The starting design was a 64-residue minibinder with three helices, modelled against an HTH AraC/XylS-type domain-containing protein from a Clostridiales bacterium. All structures and binding outcomes here were computed, and none was measured.

Target sequence: MIELFESSSCVKASGSGIRDLFVRLFGDYIANDSLTIPSMTAGIHQILITICRSCRHVHRQSYFTNETGKKRLFLDMVNYIDNNCRKMDALQSLSKQFGYSYSTLSELFTKMMGQTLKEYYTEQRFARAATCLTDGMRVTEVACYLGYRSIHSFSRAFSQHFSISPREYQKNPANAVIKKEK

Starting binder: MTAIERVRQEARRYLRSPDPAEREFGRAALLLALINEDDADGADYFYIAKQAWRVLRRLAREQQ

Modelled complex:
């Protein structure tokens, strides 16, 4: 394990060609032909193997006010939200997690993502809910998973986001219409 | 135009899609374009791989 990290003249993932693998994967999605699914499946497996082989060398760094540090902070925020979007207080926890004011983090996120932090968080929560519903989870179980104390509160929030009830979404997800902020 | 620049351009288009799967794809493409390969963390690429997997699973479900 240590030899893999130390033997690489490409100490970072930059020498592994992972970016090119992702570009090919995205090209498969855009092409959307009869080979897209098998090609993306193979591409994702290759990417995961390559990450495991090449990206174990992690350089710990603090956040800086320069552009590199701002990009690092932004990427870490995205990962944090993805891993914590189940929690109702995930946005409120950001300031404690990263040591910056919410307004500072929100401005950075909008600049980098082109979407507000609250919009992204909300979308991640309801995307997770939608996935759970289409995978066959009961509405009560999905509500609990997302930290709602009642199925009614969850159903109201879900319907506000998708314009249909969670039960209707399970039956016919194509009827969902996402209400955009503004 | 480089391949990564093309990815960035496509990301902006997909991020505005009314289809949540296309927005997930757009976010994955955006994040790939933002990664500085010299400072890349395996966690960054793993996040993008997870997003791509979710998109793939949705596509496979729709084909059934």
């Amino acid at each position: 394990m240590i030899e893999l990290f130390e033997s690489s003249s490409c100490v970072k993932a930059s020498g592994s060609g992972i970016r090119d693998l992702f570009v090919r994967l995205f090209g498969d999605y855009i092409a959307n032909d009869s080979l897209t699914i098998p090609s993306m499946t193979a591409g994702i497996h290759q990417i995961l193997i390559t990450i495991c082989r090449s990206c174990r060398h992690v350089h710990r760094q603090s956040y800086f006010t320069n552009e590199t540090g701002k990009k690092r902070l932004f990427l870490d925020m995205v990962n944090y939200i993805d891993n914590n979007c189940r929690k109702m207080d995930a946005l409120q926890s950001l300031s404690k997690q990263f040591g910056y004011s919410y307004s500072t983090l929100s401005e950075l996120f909008t600049k980098m993502m082109g979407q507000t932090l609250k919009e992204y968080y909300t979308e991640q929560r309801f995307a997770r809910a939608a996935t759970c519903l289409t995978d066959g989870m009961r509405v009560t179980e999905v509500a609990c998973y997302l930290g709602y104390r009642s199925i009614h509160s969850f159903s109201r929030a879900f319907s506000q986001h998708f314009s249909i009830s969670p039960r209707e979404y399970q039956k016919n997800p194509a009827n969902a219409v996402i209400k955009k902020e503004k | 135009m480089t391949a990564i620049e093309r990815v960035r351009q496509e990301a902006r288009r997909y991020l505005r899609s009314p289809d949540p799967a296309e927005r997930e794809f757009g976010r994955a493409a955006l994040l790939l374009a933002l990664i500085n390969e010299d400072d890349a963390d395996g966690a960054d690429y793993f996040y993008i791989a997870k997003q791509a997997w979710r998109v793939l699973r949705r596509l496979a479900r729709e084909q059934q």

The binder's second and third helices made most of the contact. Its F25, A29, L32, Y45, I48 and A49 gathered on a greasy target patch around F22, F26 and Y29, while its L31, L34 and Y47 covered a second patch around target F74 and V78. Salt bridges flanked this packing, including binder E37 to target R19, binder D44 to target R72, and binder R23 and R27 to target E123. Each variant was compared with the reference, meaning the best design so far, beginning with this one.

With A21→F in the binder, predicted binding went down. The alanine, on the second helix, only grazed target Y29, and the much larger ring did no more. Binder L34 and I48 picked up packing elsewhere, so the contacts did not explain the decline.

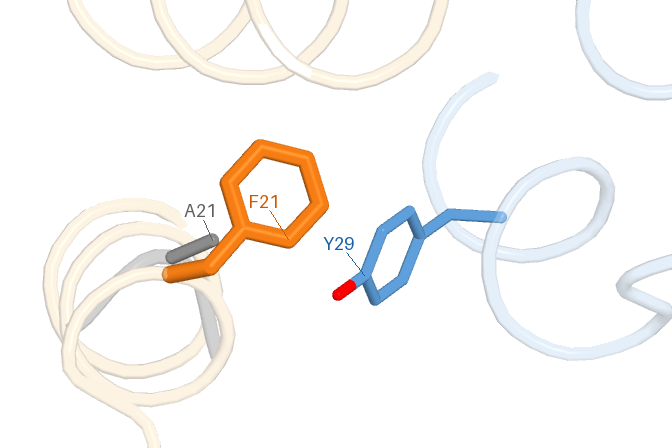
A21→F near target Y29, with the old binder laid onto the new pose, the old side chain in gray, the new one in orange and the target in blue. Throughout, dashed lines are the polar contacts of just the one model drawn; the description keeps to bonds found in a majority of the models.

As a result of F25→K/V55→I/L59→I, predicted affinity decreased sharply. All three original residues had touched target Y29, with binder F25 also covering target F26 and I30, and binder L59 reaching target I37. The variant could not be placed reliably. Putting a charged lysine into an aromatic cluster was the likeliest problem, though the two milder replacements on the third helix may have contributed.

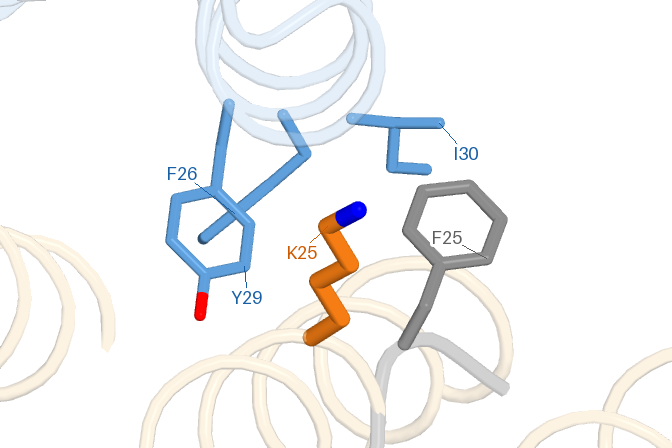
F25→K with target F26, Y29 and I30.

The A29→D/R61→L/Q63→Y variant was one to drop, predicted to bind far worse. Binder A29 had rested against target F26, an unwelcoming place for a carboxylate. Near the binder's C-terminus, R61 had formed a salt bridge with target D135 that leucine could not make, and Q63 had touched target I37. No dependable pose emerged, and either change of charge could have been costly.

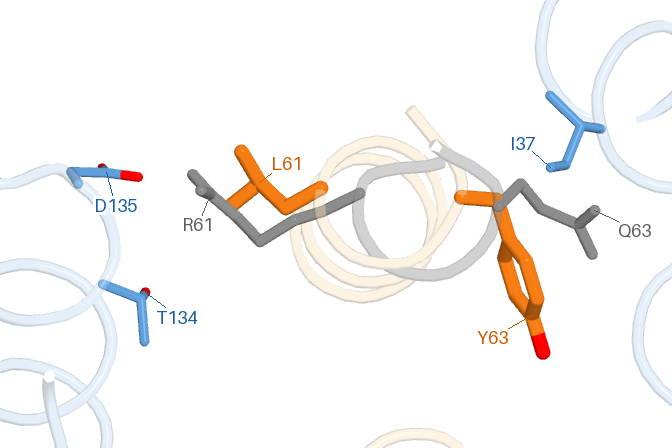
Q63→Y and R61→L laid onto the earlier pose, with target I37, T134 and D135.

For E22→D/A49→F/R58→E, the model expected binding to fall steeply. Binder E22 and R58 had only brushed target Y29 and T131, respectively, whereas A49 on the binder's third helix sat directly against target F22. An alanine in such a spot may leave no room for a ring, although without a trustworthy pose, crowding remained a guess.

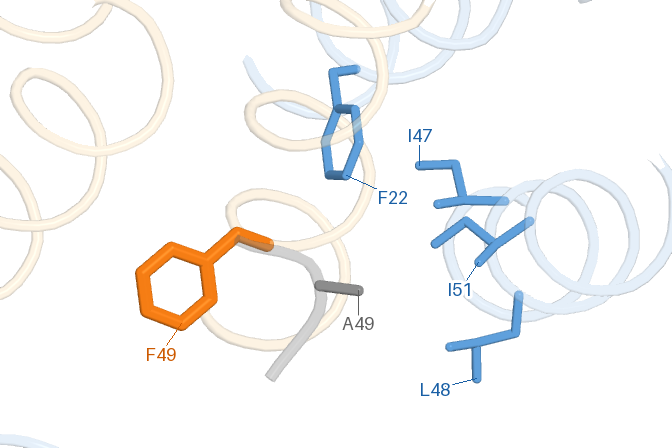
A49→F laid onto the earlier pose, with target F22, I47, L48 and I51.

On a quick pass, L15→I/D38→E/Y45→V seemed to hurt predicted binding badly. Binder L15 and D38 had been marginal contacts, but Y45 had stretched across target A13, I18, F22 and I51. A short valine would struggle to fill that space, which may be why the model found no convincing placement.

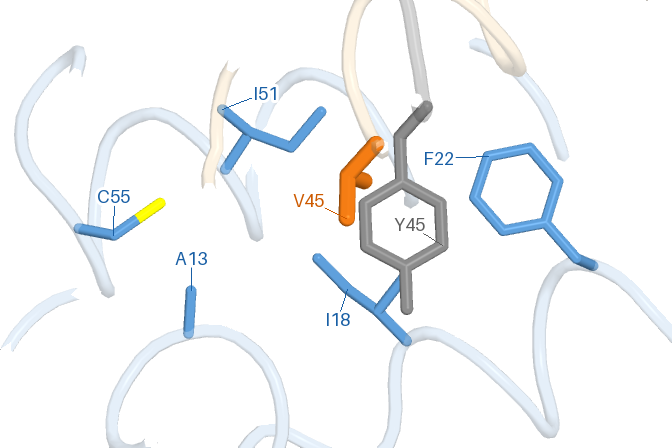
Y45→V with target A13, I18, F22, I51 and C55.

When the binder carried L15→K/R23→K/A49→T, computed binding went down a long way. Binder L15 had skimmed target M113, R23 had paired with target E123, and A49 had met target F22. The new pose was uncertain. Lysine kept arginine's charge but lacked its broad hydrogen-bonding tip, while threonine added bulk and polarity beside an aromatic ring. Position 49 again looked cramped, though it had not been changed alone.

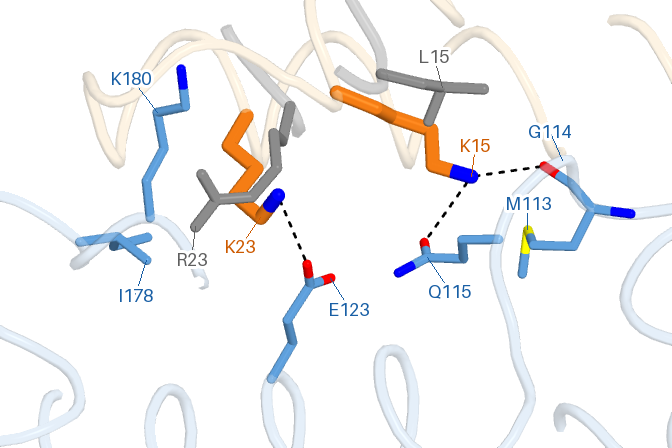
R23→K and L15→K with nearby target residues, including M113, Q115, E123 and I178.

Following L32→E/L34→Q/I48→L, modelled affinity decreased greatly. On the binder's second helix, L32 had lain against target R19, F22 and F26, and L34 against target F74. Binder I48 had also touched target F22. The variant had no well-defined pose, plausibly because two leucines facing aromatic rings had become polar side chains, which are costly to pull out of water.

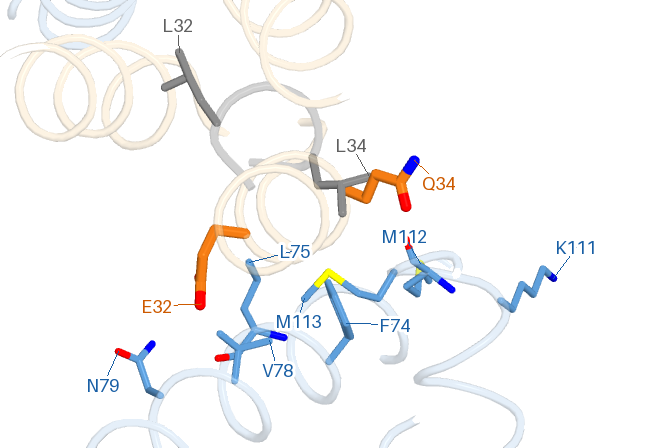
L32→E and L34→Q laid onto the earlier pose, with target residues including F74, L75, V78 and M113.

The L34→I variant was predicted to bind worse and was set aside. Isoleucine kept the contact with target F74 and added target M112, but the binder shifted. Despite some new contacts from its first helix, its Y14 and F25 came off target I30, and its R27 stopped packing against target Y120. Branching closer to the backbone may have unsettled the wider fit.

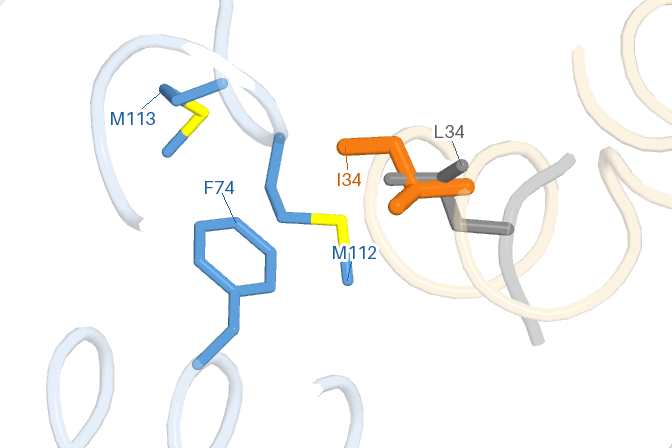
L34→I with target F74, M112 and M113.

For Y47→F/A49→P/A60→S, binding was expected to fall. The binder adopted a different pose. Its Y47 had touched target V78, N79 and D82 and hydrogen-bonded to target Y120, whereas the phenylalanine lay by target C10, T68 and K71. Binder position 49 moved from target F22 to L75, and position 60 stayed peripheral. Either the missing hydroxyl or a proline straining the third helix could have caused the rearrangement.

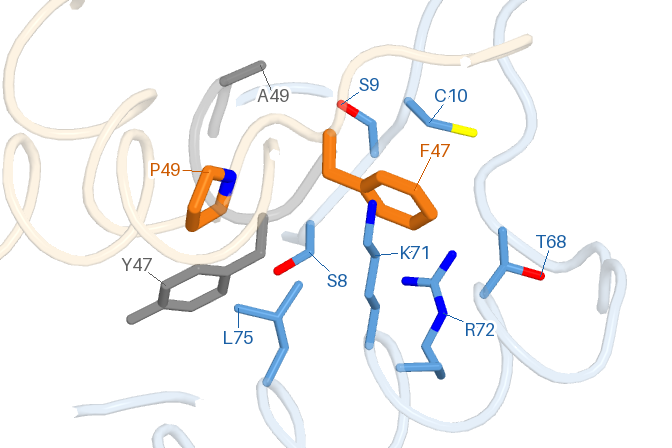
Y47→F and A49→P, with the old binder laid onto the new pose near target C10, T68, K71 and L75.

A quick look at D44→G suggested weaker predicted binding. The aspartate, early in the third helix, had formed a salt bridge with target R72 while sitting near the like-charged target D76. Glycine made no lasting contact, and the pose shifted, breaking the bridges from binder R27 to target E123 and from binder R54 to target D82. Losing an anchor and loosening the helix were both plausible causes.

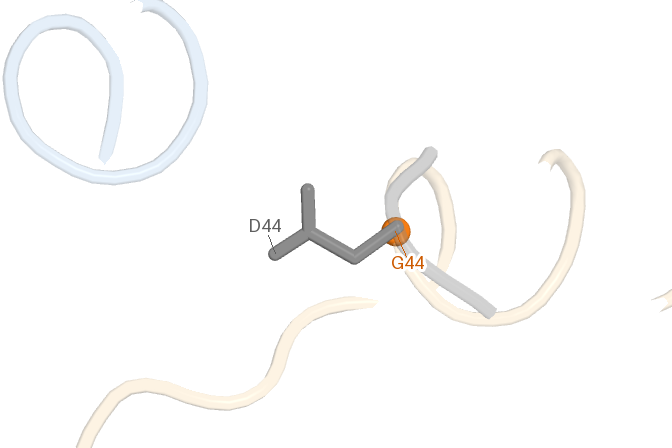
D44→G, with the old binder laid onto the new pose.

With V55→I alone, predicted binding went up, and this variant became the reference. Both side chains leaned on target Y29 from the third helix, and isoleucine's extra carbon may have made the fit snugger. Elsewhere, binder L34 reached target K71 and binder D44 gained a hydrogen bond to target N79. Binder R54 lost its bridge to target D82 but also moved clear of the like-charged target R128. In hindsight, V55→I was an unlikely culprit in F25→K/V55→I/L59→I.

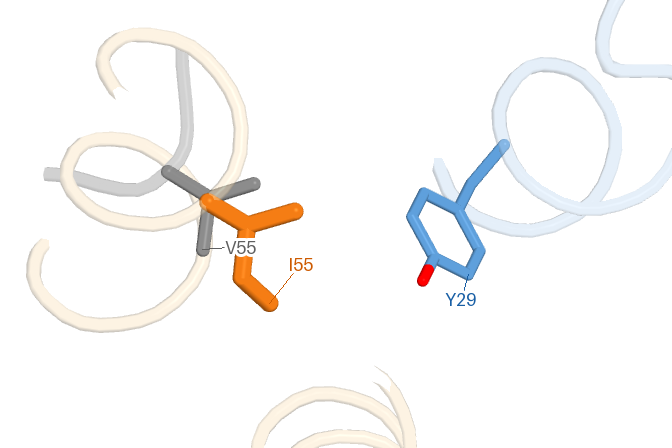
V55→I with target Y29.

As a result of adding A21→F to the new reference, computed affinity decreased sharply. Once more the ring scarcely reached target Y29. The only contact gained was between binder L31 and target L75, leaving the size of the drop unexplained.

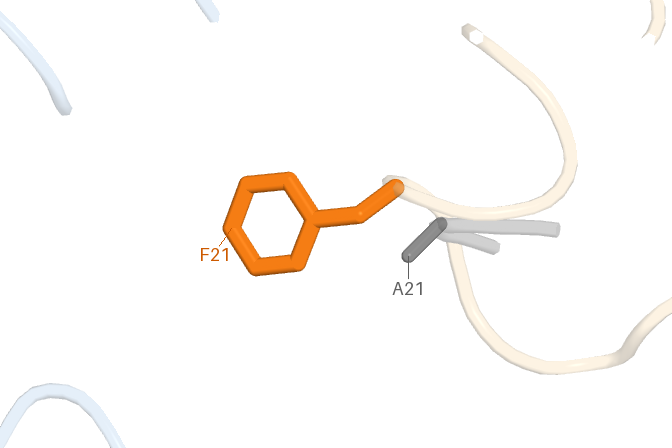
A21→F on the binder.

The A21→F/G26→F/A43→R variant was a keeper, predicted to bind better, and all three replacements joined I55 in the reference. Binder G26 had made no consistent contact, but the phenylalanine replacing it nestled against target F26, Y29 and I30. Binder F21 now lay on target A130 and T131, and neighboring P20 traded target I178 for A127 and F162. Binder R43 sat near target R60, an unpromising pairing of positive charges. Since A21→F alone had twice lowered predicted binding, the new ring at binder position 26 was a tempting explanation, both filling space and perhaps redirecting F21, but no variant isolated it.

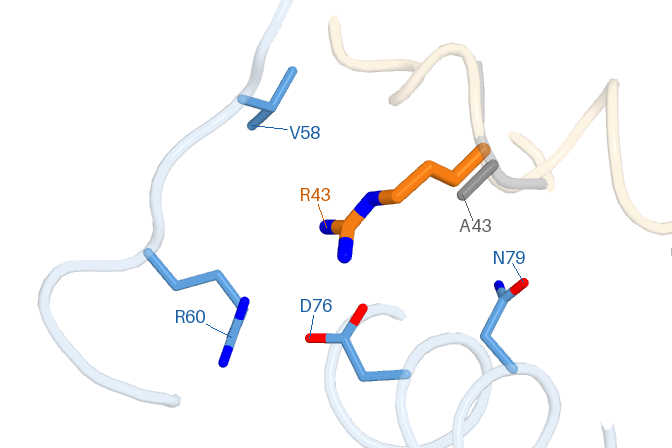
A43→R with target V58, R60, D76 and N79.

For L59→H, the model expected binding to hold, and the reference stayed unchanged. Histidine, late in the third helix, kept leucine's contact with target I37 but gave up target Y29. The binder's loop also rearranged, with D39 forming a bridge to target R60. Gains and losses may simply have balanced.

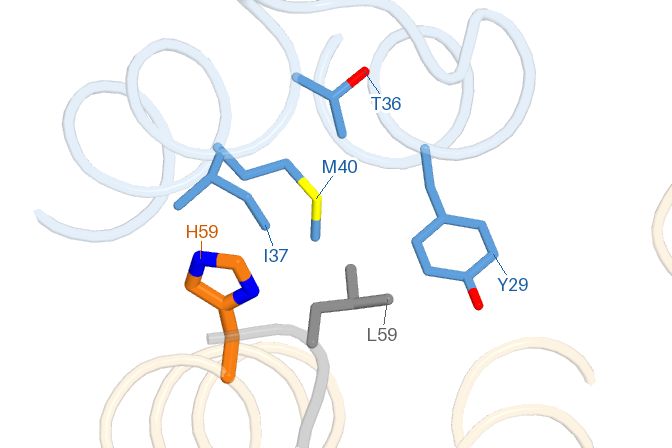
L59→H with target Y29, T36, I37 and M40.

At a glance, F26→Y/E37→R/F46→K seemed to hurt predicted binding severely. No reliable pose was found, and each replacement offered a possible reason. Tyrosine added a hydroxyl where binder F26 had fitted among target F26, Y29 and I30. Arginine reversed the charge of loop residue E37, which had paired with target R19. Lysine brought a charge to where binder F46 had covered the nonpolar target F5 and L48.

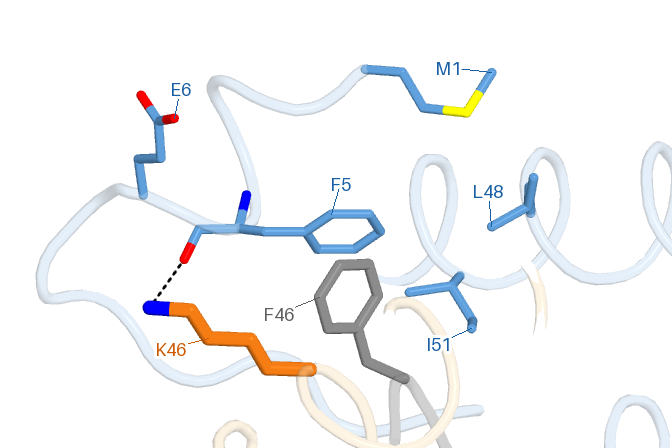
F46→K with target M1, F5, E6, L48 and I51.

When D41→M was made, modelled binding stayed put, and the replacement was not carried forward. In the reference, this loop aspartate only skirted target R56, V58 and R72. Methionine settled against target C10 and R72, while binder L32 lost touch with target R19. Extra packing from a flexible side chain on a loop apparently bought little.

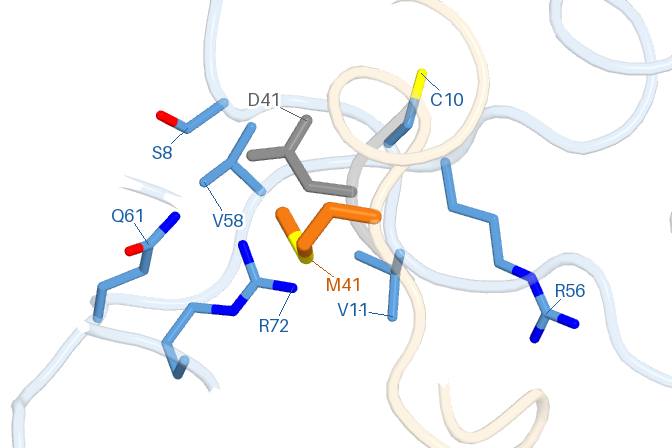
D41→M with target residues including C10, R56, V58 and R72.

The best design overall carried A21→F/G26→F/A43→R/V55→I. It was predicted to bind far better than the starting design, and its interface was modelled with confidence.

Final binder: MTAIERVRQEARRYLRSPDPFEREFFRAALLLALINEDDADGRDYFYIAKQAWRILRRLAREQQ

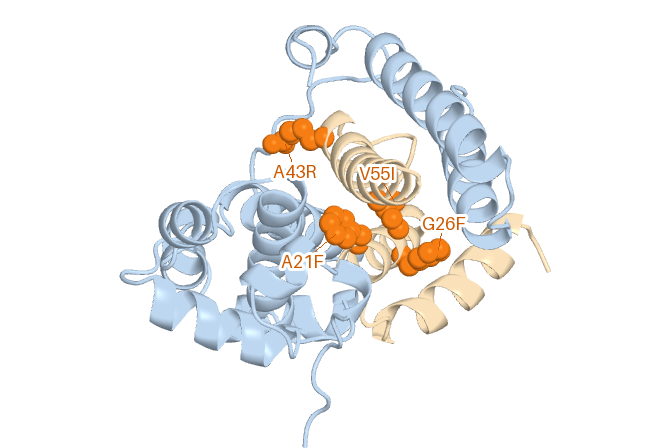
The whole final complex, with the target in pale blue, the binder in pale orange and side chains that differ from the start as orange spheres.

For this target, the predictions favored close nonpolar packing over its F22, F26, Y29 and I30. On the binder, that meant aromatic rings at 25, 26 and 45, aliphatic side chains at 32 and 48, small alanines at 29 and 49, and isoleucine over valine at 55, the only gain traced to a single replacement. Binder F46 and L56 extended this surface, while binder L31, L34 and Y47 covered the second patch, with leucine preferred to isoleucine at 34. Around the edges, the favored design kept acidic residues at 37 and 44 facing target R19 and R72, and arginines at 23, 27 and 61 facing target E123 and D135.

Binder positions 41 and 59 each tolerated a substantial change, whereas phenylalanine at 21 was favored only alongside G26→F/A43→R. The predictions argued against charges in the nonpolar patches, a bulkier residue at 49, a smaller one at 45, and new glycine or proline in the third helix. Most of those warnings came from combined replacements, so they remained inferences about the individual positions.